# Mutating a minibinder against a PTS EIIA type-1 domain-containing protein

The starting design is a 72-residue minibinder that lays its N-terminal loop and first helix against a PTS EIIA type-1 domain-containing protein from Clostridiaceae. All structures and binding effects described here are computed, not measured.

Target sequence: MAQKVDLYMPVRGELLPLNEVNNYLAEDSVDGLGVGILPQEDLFYAPVSGEVVLVGENHNVVGIAVTPELTILLHCGIHCEGLEGRGFSSYVRVGDQVTLGDKLLYMDRDYVSNHGDPTTPLIISNRTGVRHVNIDYSVTDIFQKFMEIHLK

Starting binder: MILNVKESNLKTRELRQLYYKVIIKGFELYSEKGDDEEVREKIKSAFDKAAEIVNSNDATPEKLKELIEELR

In the binder's loop, L3, N4, V5, E7 and S8 run along target E69 and S125 to T128, held largely by hydrogen bonds. Helix 1 begins with a salt bridge from binder R13 to target E51, crosses the target's strands with Y20 and I24, and reaches the target's N23 to A26 loop with F27 and Y30. Each round mutates the template, meaning the best design so far, and is compared with it.

## Round 1: L3D+F27I

L3D+F27I modifies the binder, and its predicted affinity falls. In the template, binder L3 rests on target L33 and R127, and binder F27 on target Y24 and I123. The variant has no reliable placement, so neither the added charge nor the lost ring can be singled out.

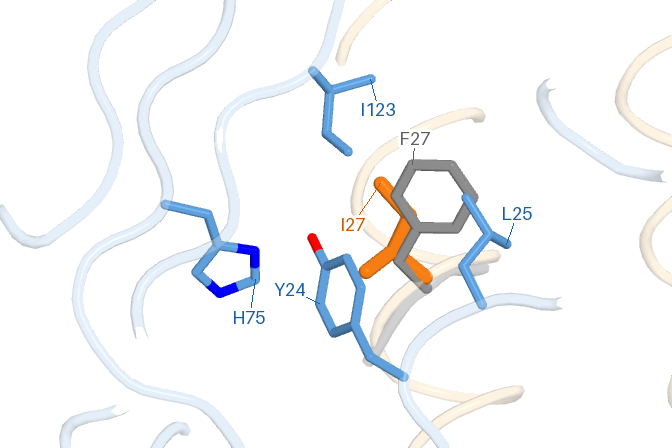
F27I near target Y24, L25, H75 and I123, with the old side chain gray, the new one orange and target residues blue. Throughout, dashed lines are the polar contacts of just the one model drawn; the description keeps to bonds found in a majority of the models.

## Round 2: V5A

The V5A variant looks like a worse binder than the template in the model. Binder V5 hydrogen-bonds to target T128 through its backbone, which alanine could also do. The variant's position is uncertain, and the contacts do not explain the loss.

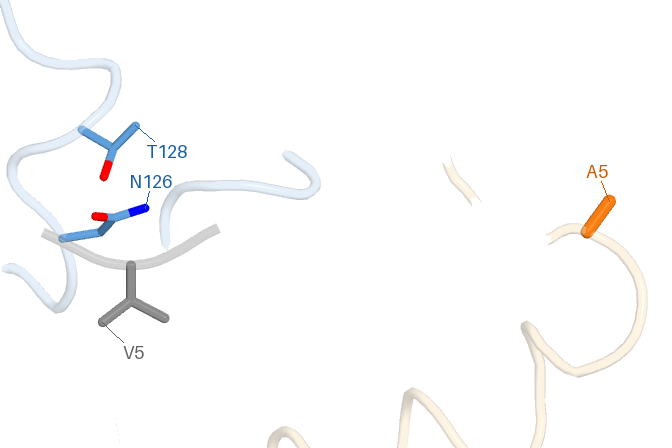
V5A, laid onto the earlier design's pose, near target N126 and T128.

## Round 3: V5Y

When V5Y is modeled, the complex is destabilized, and the binder's orientation is unresolved. With both a smaller and a larger side chain faring worse, valine's branched shape may help hold the loop beside target T128.

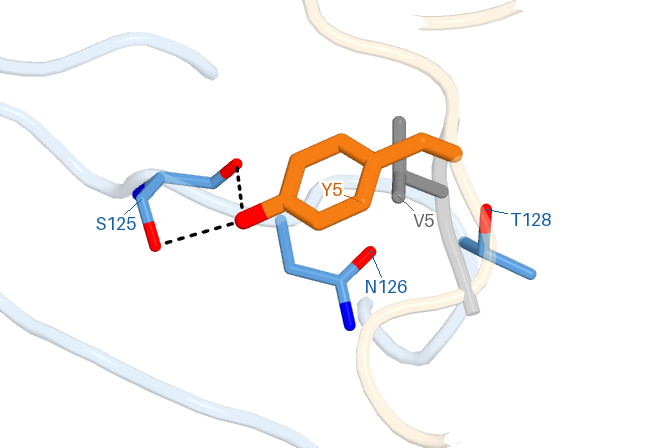
V5Y near target S125, N126 and T128.

## Round 4: S8N

The S8N variant is predicted to bind much less strongly than the template. Binder S8 hydrogen-bonds to target E69 through both backbone and side chain. Asparagine is also polar but may be too bulky here, although no dependable structure confirms this.

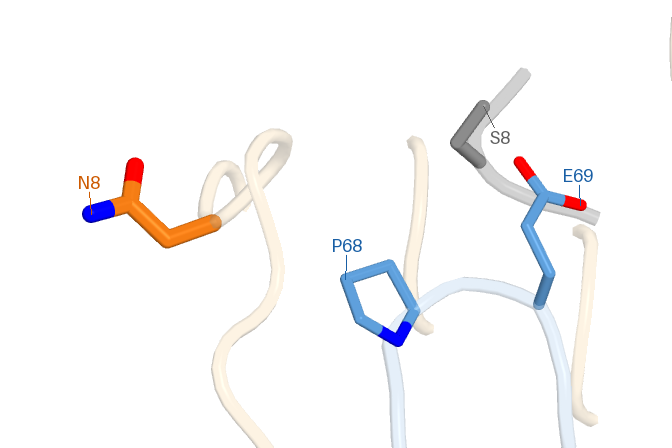
S8N, laid onto the earlier design's pose, near target P68 and E69.

## Round 5: I2Y+Y20F

With I2Y+Y20F, the binder's predicted affinity rises. Binder position 2 makes no lasting contact before or after. Binder F20 keeps the tyrosine's packing against target V53, L54, T71 and L73 and adds S125, but gives up a hydrogen bond to T71.

Binder E7 now bonds to target T71 instead, and binder S8 forms a backbone bond with target P68. Removing the hydroxyl may free T71 for the loop, though neither mutation is tested alone. This variant becomes the template.

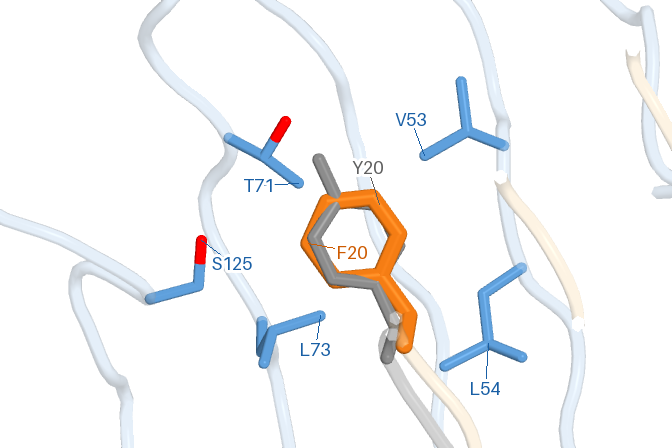
Y20F near target V53, L54, T71, L73 and S125.

## Round 6: M1F+E7I

The M1F+E7I variant looks like a far worse binder in the model, with no settled binding mode. Binder M1 has no regular target partner, whereas binder E7 hydrogen-bonds to target T71, S125 and N126. Isoleucine's side chain cannot make those bonds, but the pair does not isolate its effect.

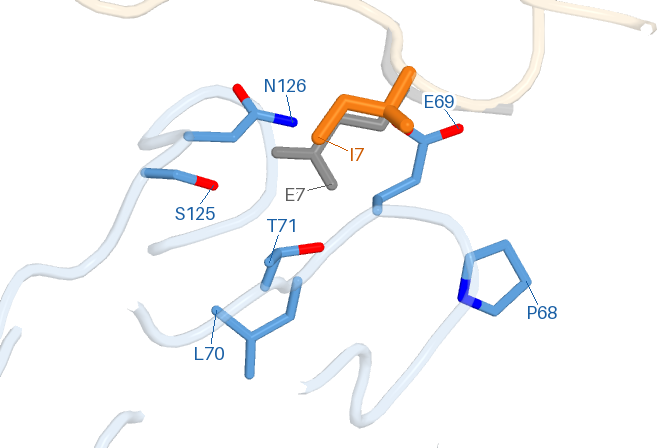
E7I near target P68 to T71, S125 and N126.

## Round 7: E28K+S31Q

When E28K+S31Q is modeled, the complex is strongly destabilized. Binder E28 lies against target H75 and near the like-charged E81, while binder S31 makes a backbone bond to target H79. Lysine might be expected to suit E81, but the variant cannot be placed with certainty and the cause remains open.

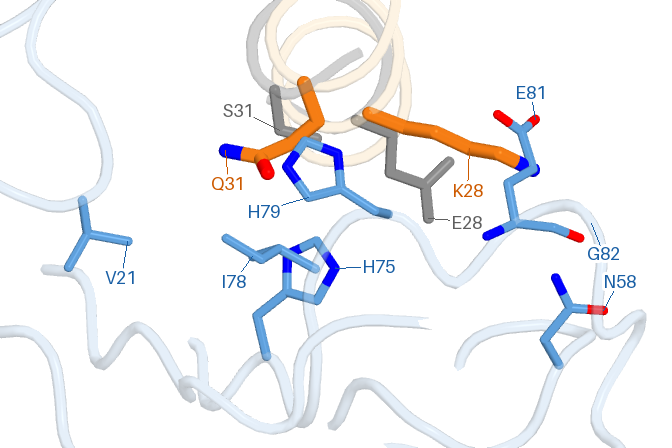
E28K+S31Q, laid onto the earlier design's pose, near target H75, I78, H79 and E81.

## Round 8: V5A

On the current template, V5A is predicted to bind much less strongly. Binder V5 now makes backbone bonds to both target N126 and T128. The alanine variant again lacks a clear position, consistent with valine supporting the loop's shape.

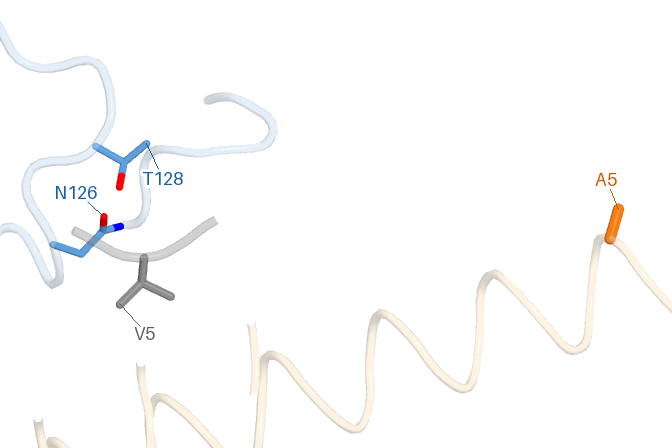
V5A, laid onto the earlier design's pose, near target N126 and T128.

## Round 9: S8G

S8G modifies the binder, and its predicted affinity falls sharply. Glycine removes the hydroxyl that bonds to target E69 and may loosen the backbone that pairs with target P68. The variant's geometry is too uncertain to check either idea.

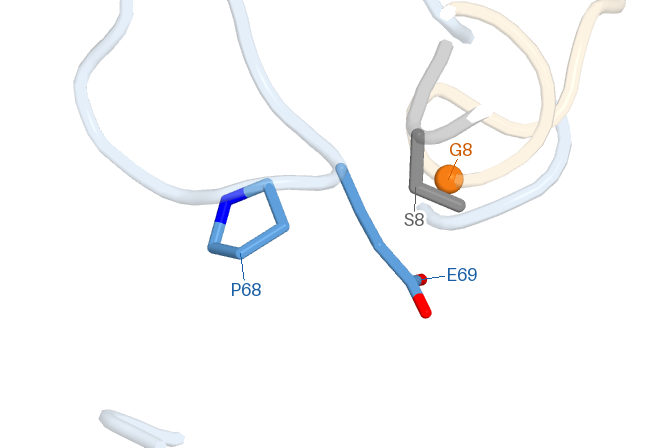
S8G near target P68 and E69.

## Round 10: L3P+E7I

The L3P+E7I variant looks far worse than the template in the model. Binder L3 shares a backbone hydrogen bond with target R127, and proline lacks an amide hydrogen and restricts the chain. Isoleucine also removes the binder's E7 carboxylate. Either could matter, and no trustworthy arrangement emerges.

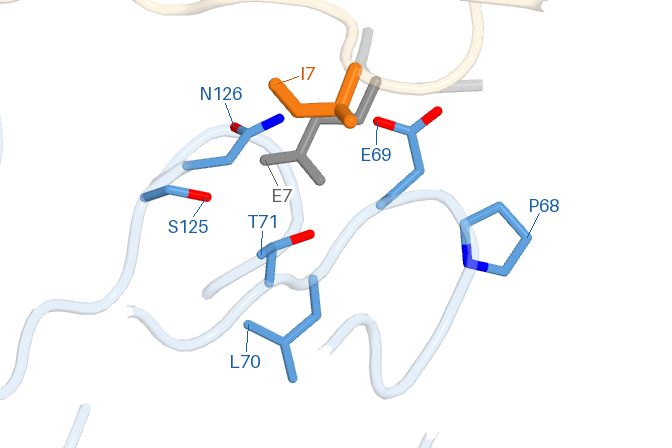
E7I near target P68 to T71, S125 and N126.

## Round 11: Q17R+I23L

When Q17R+I23L is modeled, the complex is greatly destabilized and its geometry is unclear. In the template, binder Q17 leans on target V94, and binder I23 only grazes target L73. These modest contacts do not account for so large a loss.

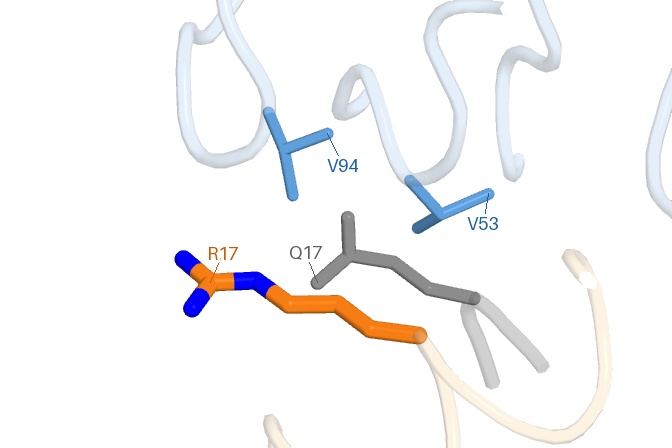
Q17R near target V53 and V94.

## Round 12: E7I

The E7I variant is predicted to bind less strongly than the template. Binder I7 keeps the backbone bond to target E69 and the packing against E69 and N126, but loses the hydrogen bonds to T71, S125 and N126.

Binder S8 switches its backbone bond from target P68 to E69, and binder R16 loses contact with target E51 and V53. The glutamate therefore appears to anchor the loop through its polar end.

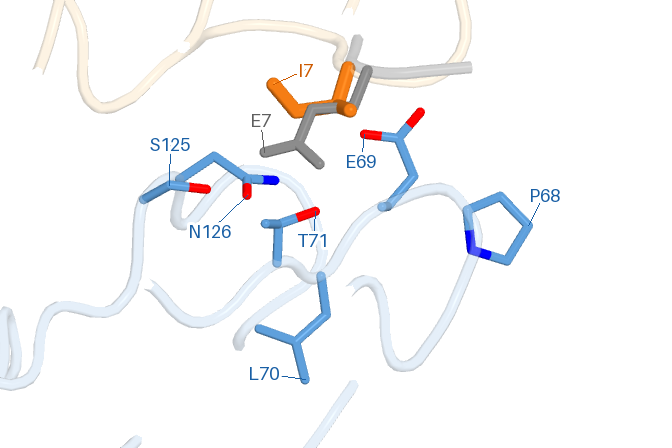
E7I near target P68 to T71, S125 and N126.

## Round 13: F27Q

With F27Q, the binder's predicted affinity rises sharply. Binder F27 lies against target L25 and I123, whereas glutamine contacts Y24 and L25 and hydrogen-bonds to the L25 backbone. An amide can satisfy a backbone polar group as a phenyl ring cannot, which probably underlies the gain.

Nearby, binder S31 trades its backbone bond to target H79 for packing. F27Q joins I2Y+Y20F in the template.

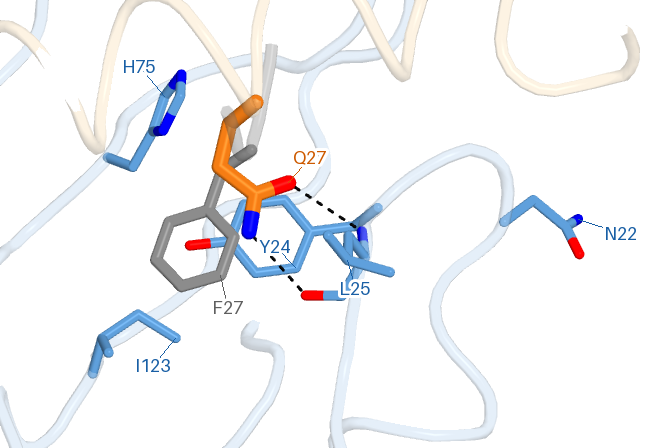
F27Q near target N22, Y24, L25, H75 and I123.

## Round 14: F20I+S31E

The F20I+S31E variant looks like a far worse binder in the model. Binder I20 still meets target L54, T71 and L73, but not S125. Binder E31 forms hydrogen bonds with target H79, but replaces serine's bond to target E81 with a nearby like charge.

Binder L3 also loses packing against target E27 and R127. Poorer filling and charge repulsion could both contribute.

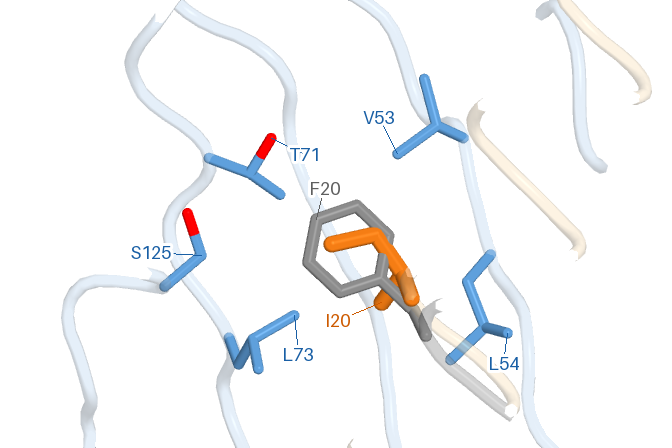
F20I near target V53, L54, T71, L73 and S125.

## Round 15: E32Y

When E32Y is modeled, the complex is essentially unaffected. Binder E32 rests on target H79, close to the like-charged E81. Tyrosine contacts both and hydrogen-bonds to the backbone of target G82, yet these additions bring no clear predicted benefit. The template keeps E32.

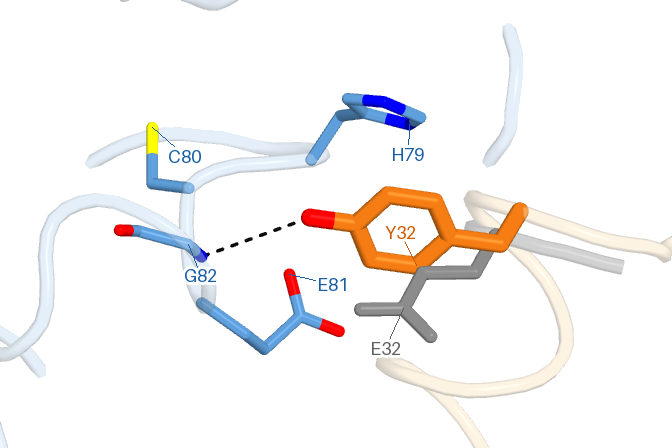
E32Y near target H79, C80, E81 and G82.

## Round 16: L3A

The L3A variant is predicted to bind less strongly than the template. Alanine retains the backbone bond to target R127 and contact with target E27, but no longer packs against L33 or R127. Binder V5 and F20 also lose some packing, suggesting that leucine's bulk helps seat the binder.

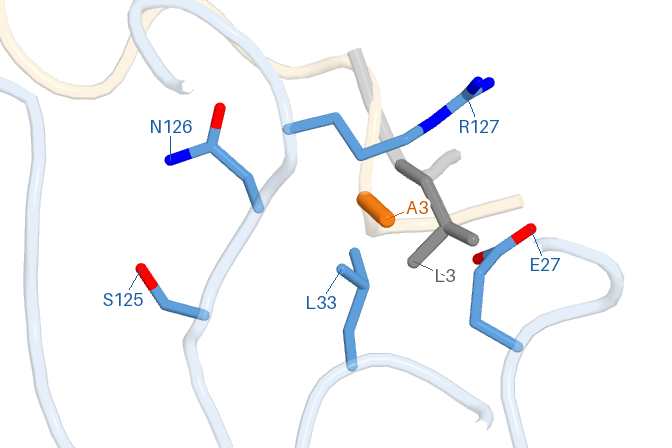
L3A near target E27, L33, S125, N126 and R127.

## Round 17: S8Q

S8Q modifies the binder, and its predicted affinity falls. Binder Q8 packs against and hydrogen-bonds to target E69, but its backbone bond moves from target P68 to E69. Reaching E69 is apparently not enough, and serine's compactness may let the loop fit better.

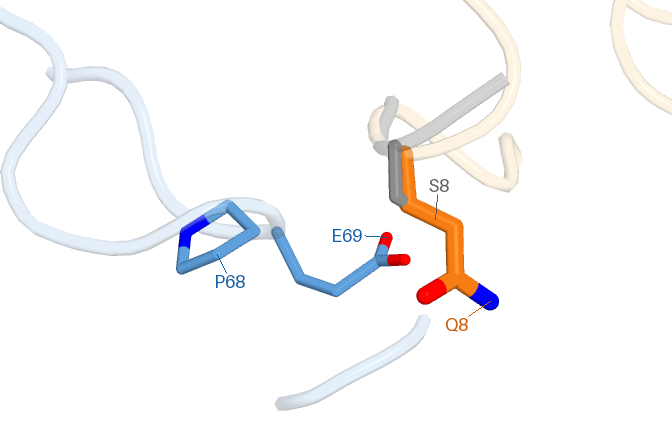
S8Q near target P68 and E69.

## Round 18: S8I+E32D

The S8I+E32D variant looks far worse than the template in the model. Binder I8 loses serine's bonds to target P68 and E69, and the shorter binder D32 hardly reaches target H79. Binder L3 also loses its packing against target E27, L33 and R127. The other position 8 variants make S8I the likelier cause, though it is not isolated.

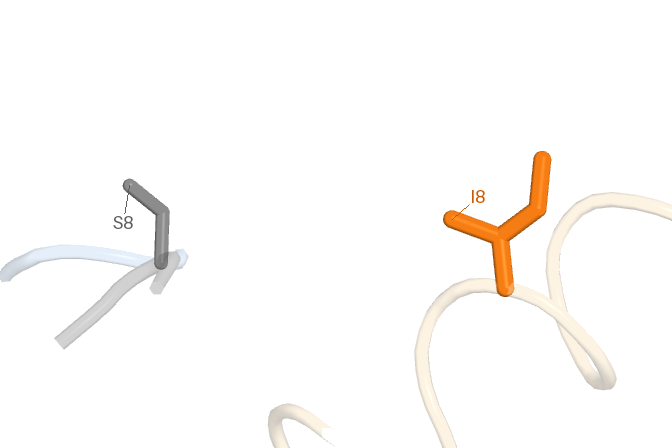
S8I, with the old binder laid onto the new pose and no target residue close enough to be drawn.

## Round 19: F20R+Y30L

When F20R+Y30L is modeled, the complex is strongly destabilized, with no convincing placement. Arginine would bring a charge to the largely nonpolar patch at target L54, T71 and L73. Leucine removes the binder ring that lies on target N23, Y24 and L25. Their effects cannot be separated.

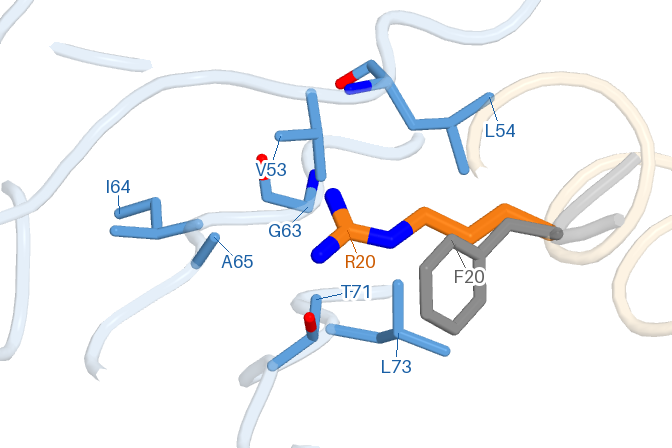
F20R, laid onto the earlier design's pose, near target V53, L54, A65, T71 and L73.

## The resulting design and what the target favors

The best design carries I2Y+Y20F+F27Q. It is predicted to bind far better than the starting design, with a well-defined modeled interface in which binder Y2 also hydrogen-bonds to target E27.

Final binder: MYLNVKESNLKTRELRQLYFKVIIKGQELYSEKGDDEEVREKIKSAFDKAAEIVNSNDATPEKLKELIEELR

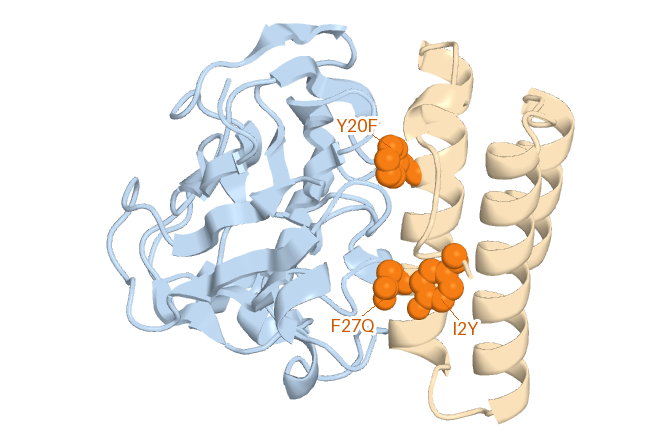
The final complex, with the target pale blue, the binder pale orange and side chains that differ from the start as orange spheres.

In the binder's loop, the predictions favor leucine at 3 against target L33 and R127, and valine at 5 beside target N126 and T128. They also favor glutamate at 7, bonding to target T71, S125 and N126, and a small hydroxyl side chain at 8 beside target P68 and E69. Every variant that alters these four residues is predicted to bind worse.

On the binder's helix, the clearest preference is for glutamine at 27, which reaches the backbone of target L25. A nonpolar ring at 20 appears to suit target L54, T71 and L73, though the evidence comes only from paired mutations. Binder R13 and K21 form salt bridges with target E51 and E57, but neither is tested. Binder position 32 accepts glutamate or tyrosine about equally.

The predictions argue against shrinking binder positions 3 or 5, enlarging 5 or 8, placing glycine at 8, or making 7 hydrophobic. More tentatively, they disfavor a charge at binder position 20 and an acidic residue at 31, next to target E81.